# Designing a minibinder against methyltransferase type 11 domain-containing protein

The target was a methyltransferase type 11 domain-containing protein from Actinomycetota.

Target sequence: MTDQQQPVHTDRRRAESFGGSAGAYDRHRPRYPEPLIAELISGRPRVLDVGAGTGIAAAQLAAAGAQVLAVEPDARMAQVAAAKGIEVEVATFENWQPQGRTFDLVLFAQSFHWVEPTTALQKVLTVLAPAGRLALVWNRIEPTVPTQNDLDTVYSDFMDTARRPSIDTEDTVSPIVEKSGYRVRHMHFLERRHFTTQAYLDMVFTYSNHLTLDPAQRDELRSRLEEKIGDGGVDTKNDALAVICTPVT

Starting binder: MSRRRLRNVRARPVTPDIVEGVDEDGDLYYVMLEPDDPELRRQLIAEALVELMDEYGGDLDPADVRILPPDEPVEGDELAPLRERLRAMAEA

All structures and outcomes described here were computed, not measured.

## The third strand

The first round made the replacement Y29N in the binder's third strand, where the tyrosine lay against target H188. Benchmarked against the parent (the best design so far), the variant ranked lower for predicted binding. No reliable complex emerged, possibly because the small, polar asparagine could not cover the histidine ring.

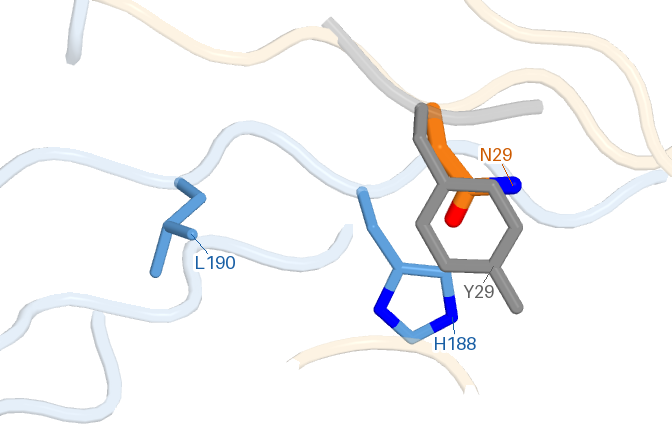
Y29N near target H188 and L190, with the old side chain gray, the new one orange and target residues blue. These views use one predicted model apiece and draw its polar contacts as dashes; the description keeps to bonds found in a majority of the models.

The next round tried Y29L at the same H188 contact. This binder was predicted to underperform the parent by a wide margin, and its placement was uncertain. With both replacements failing, the position seemed to need a flat aromatic ring, not simply a nonpolar group.

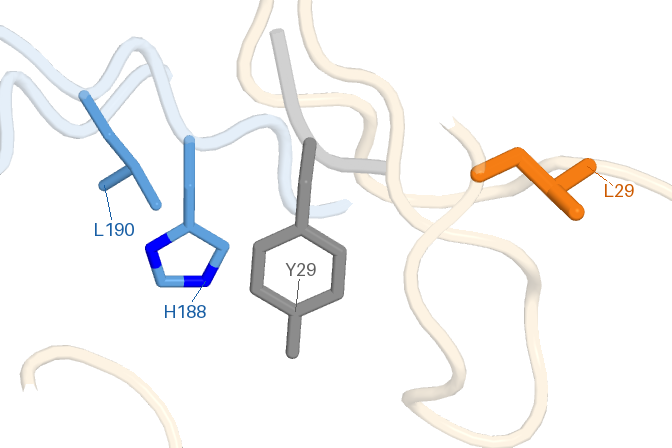
Y29L laid onto the parent's pose, near target H188 and L190.

M32F altered a binder methionine that touched target P35, F189, L190 and E191 and formed a backbone hydrogen bond with L190. For predicted binding, it was highly detrimental. The model found no dependable arrangement, and a rigid ring may have fitted poorly where a flexible chain had lain.

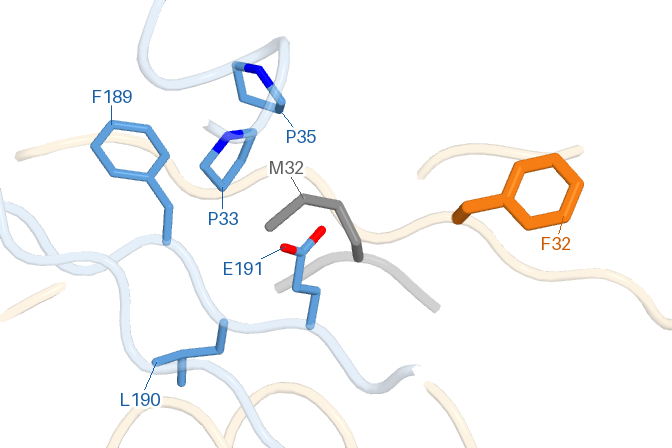
M32F laid onto the parent's pose, among target P33, P35, F189, L190 and E191.

## The flanking helices and loop

E78F replaced a binder loop glutamate that formed a salt bridge with target R185. Modelled engagement of the target waned. The binding geometry was unresolved, but losing the charge pair was a plausible cause.

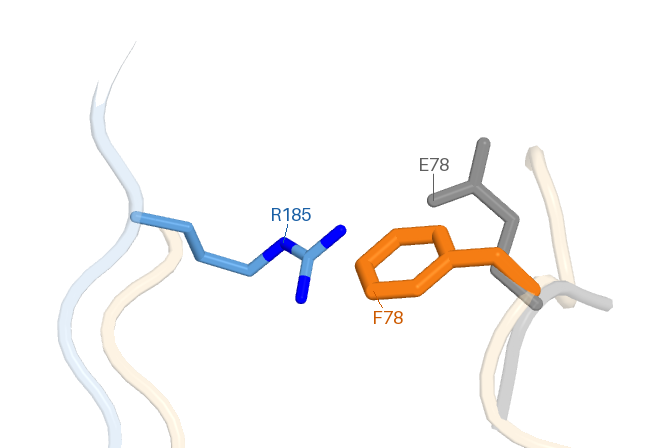
E78F beside target R185.

M53K changed a residue of the binder's second helix that rested on target L190. The variant ranked below the parent for predicted binding. It could not be positioned with confidence, perhaps because a charge is costly to bury against leucine.

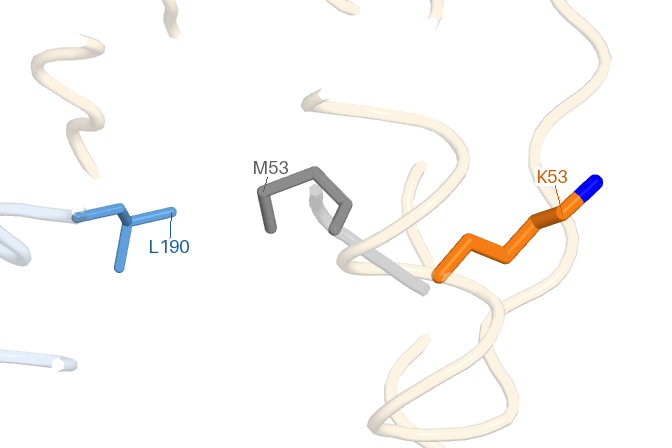
M53K laid onto the parent's pose, beside target L190.

Y56R, in the same helix, removed a tyrosine that contacted target L190, K237, N238 and D239 and hydrogen-bonded to the backbone of E191 and N238. The binder was expected to perform like the parent, which was retained. The arginine formed a salt bridge with target E170 and both touched and hydrogen-bonded to H188. Binder E51 took over from E55 as the partner of target R192, so gains and losses may have balanced.

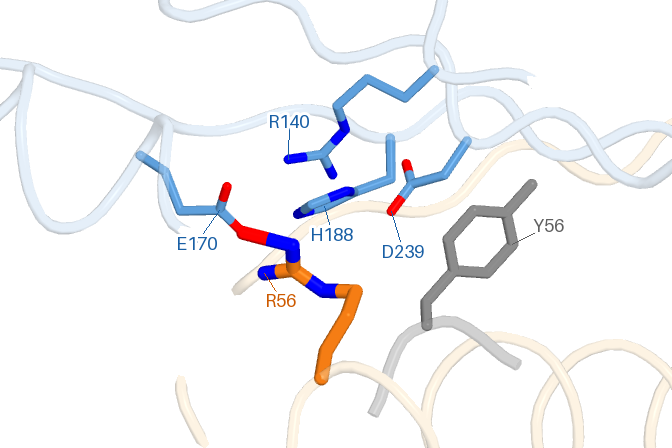
Y56R with target R140, E170, H188 and D239, the old binder laid onto the new pose.

L82H affected the binder's third helix, where leucine sat against target A38 and E39. For computed binding, it was detrimental. No trustworthy structure resulted, though a polar ring probably suited the small alanine surface less well.

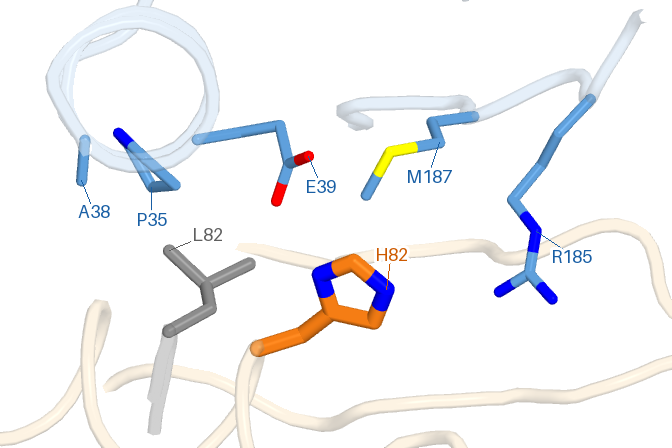
L82H near target P35, A38, E39, R185 and M187.

## The paired strands

M32V returned to the binder methionine spanning target P35 and F189 to E191. Predicted engagement weakened, and the complex was poorly defined. Valine probably lacked the reach, while phenylalanine had lacked the flexibility, suggesting that the site favored a long, pliable chain.

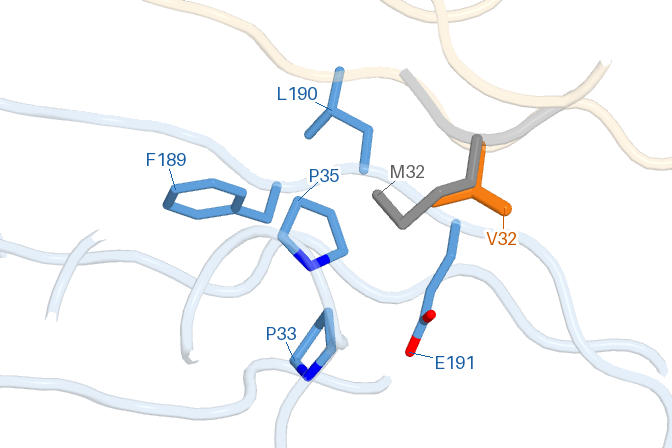
M32V among target P33, P35, F189, L190 and E191.

Y30W enlarged a binder residue that lay on target M187 and F189 and made backbone hydrogen bonds with H188 and L190. Against the parent, the variant ranked far lower for predicted binding. No convincing pose was obtained. The bulkier ring may have kept the two strands from pairing.

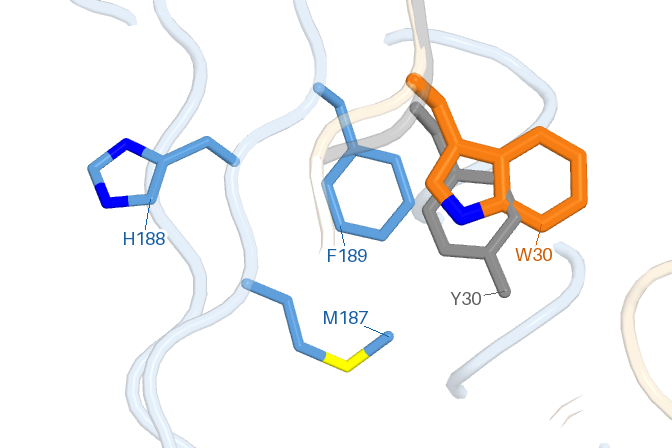
Y30W beside target M187, H188 and F189.

## The second helix and second strand

L52F replaced a binder leucine that touched target R192. The variant was predicted to perform much like the parent and was not kept. The phenylalanine reached target L190 and E191 as well as R192, but the wider contact brought no evident advantage.

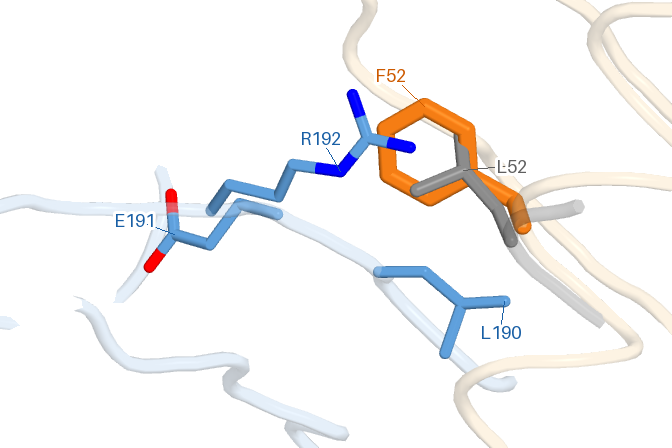
L52F near target L190, E191 and R192.

E55F removed a binder glutamate that had a salt bridge with target R192 and a backbone hydrogen bond to K237. For predicted binding, it was beneficial, and the variant became the parent. The phenylalanine leaned on target K237. Covering the hydrocarbon part of that lysine may have been worth more than a salt bridge competing with water.

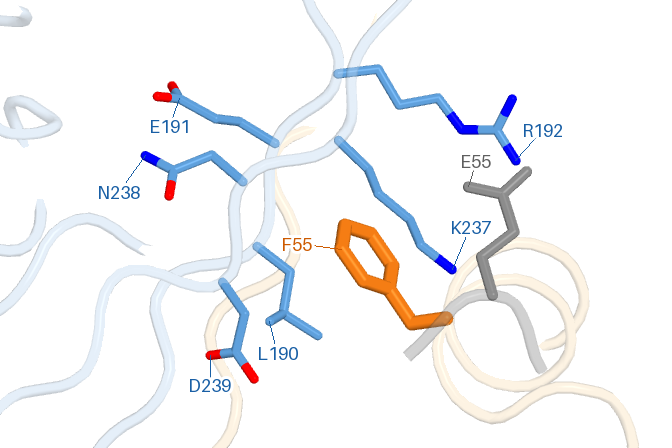
E55F among target L190, E191, R192, K237, N238 and D239.

G21L added a side chain in the binder's second strand, where glycine had no consistent contact with the target. Modelled engagement intensified, making E55F+G21L the parent. The leucine also stayed clear of the target, but binder F55 now touched target D239, and binder Y56 hydrogen-bonded to H188 and D239. Leucine suits a strand better than glycine does, so it may have helped by steadying the fold.

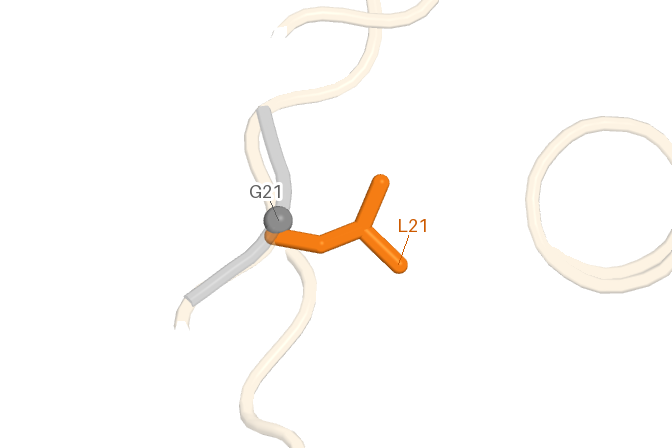
G21L, with no target residue close enough to be drawn.

Y56D replaced the binder tyrosine that now made those hydrogen bonds and lay against target L190 and D239. The variant ranked level with the parent for predicted binding and was set aside. The aspartate had no lasting target contact. Binder D54 gained a salt bridge with target K237 and binder F55 reached E191, while binder S2 and R4 lost their bonds to target D168 and E170. As with Y56R, the surroundings apparently compensated for the missing ring.

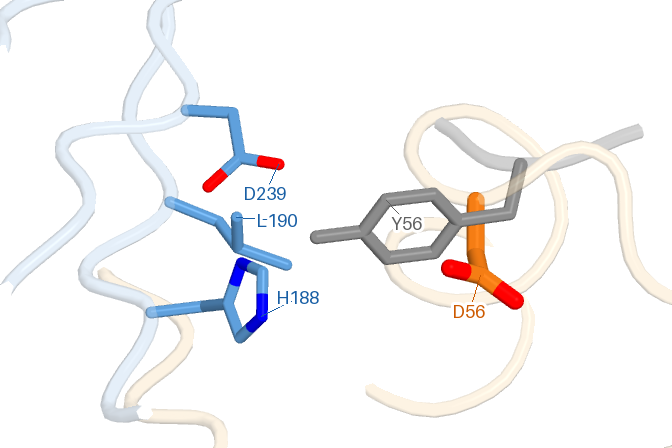
Y56D near target H188, L190 and D239.

## Facing the target helix

L82N revisited the binder leucine resting on target A38 and E39. This binder was predicted to underperform the parent. The asparagine hydrogen-bonded to the backbone of target A38 and I41 and touched E39. Binder E75 and G76 gained backbone hydrogen bonds to target R185, but the salt bridge from binder E78 disappeared. Together with L82H, this suggested that polar groups were poor substitutes for leucine here.

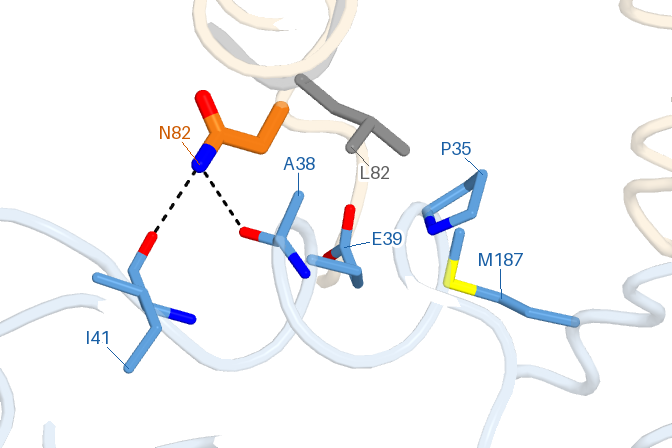
L82N near target P35, A38, E39, I41 and M187.

I18W changed a residue in the binder's second strand that only grazed target P35. For expected binding, it was detrimental. The tryptophan covered target P33 and P35, but binder D27 lost its hydrogen bond and packing with target H186. The large ring may have nudged the strand pairing out of place.

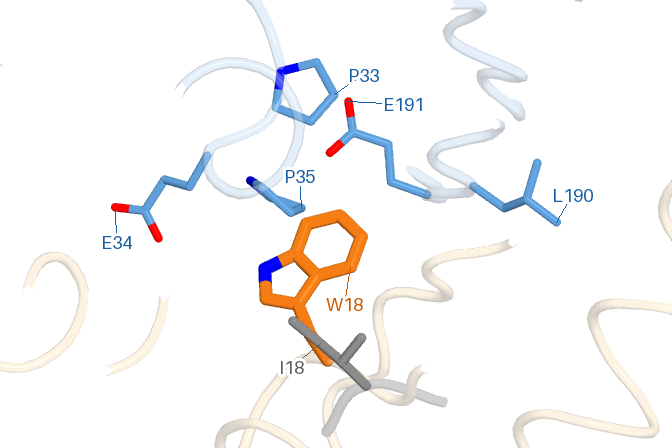
I18W near target P33, E34, P35, L190 and E191.

I18L put an isomer at the same glancing contact with target P35. Predicted engagement persisted essentially unchanged, and the parent stayed. The leucine settled on P35 and binder M89 reached target A38, while binder D27 and M32 lost packing with target H186 and F189, respectively. A side chain of the original size seemed tolerable.

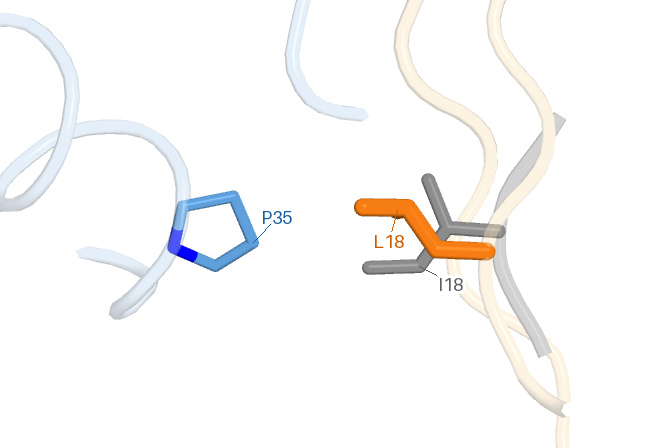
I18L beside target P35.

## A loop off the interface

I45T replaced a binder loop isoleucine with no persistent target contact. Benchmarked against the parent, the variant ranked far higher for predicted binding and was adopted. The threonine likewise made no steady contact. Binder M1 gained a backbone hydrogen bond to target D239, binder E34 met target R192, and binder M53 met target L190. Binder M32 left target P33 and P35, and binder R4 moved away from the like-charged target R140. These shifts suggested an indirect effect but did not explain its size.

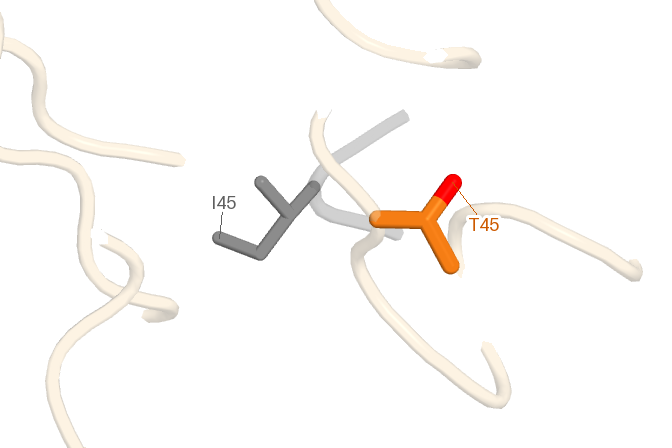
I45T with the old binder laid onto the new pose and no target residue close enough to be drawn.

## The resulting complex

The best design overall was G21L+I45T+E55F. It ranked far above the starting binder for predicted binding, and its interface was modelled with confidence.

Final binder: MSRRRLRNVRARPVTPDIVELVDEDGDLYYVMLEPDDPELRRQLTAEALVELMDFYGGDLDPADVRILPPDEPVEGDELAPLRERLRAMAEA

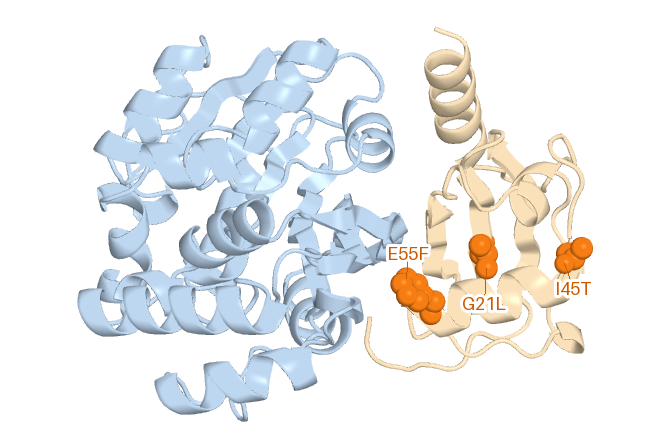
The whole final complex, with the target pale blue, the binder pale orange and side chains that differ from the start as orange spheres.

## What this target wants from a binder

The predictions favored a binder strand, L28 to M32, paired with the backbone of target H186, H188 and L190. Along it they preferred tyrosine at 29 against target H188, tyrosine at 30 over M187 and F189, and flexible methionine at 32. Smaller non-aromatic residues at 29, tryptophan at 30, and valine or phenylalanine at 32 were all disfavored.

Around this strand, they favored nonpolar binder M53 on target L190, nonpolar L82 on A38 and E39, acidic E78 opposite R185, and aromatic F55 against K237. Lysine at 53, polar residues at 82, phenylalanine at 78 and tryptophan at 18 were replacements to avoid. Binder positions 52 and 56 tolerated the changes tried, despite touching the target.

Finally, the predictions favored binder L21 and T45, neither of which made steady contact, suggesting that the scaffold behind the interface also mattered.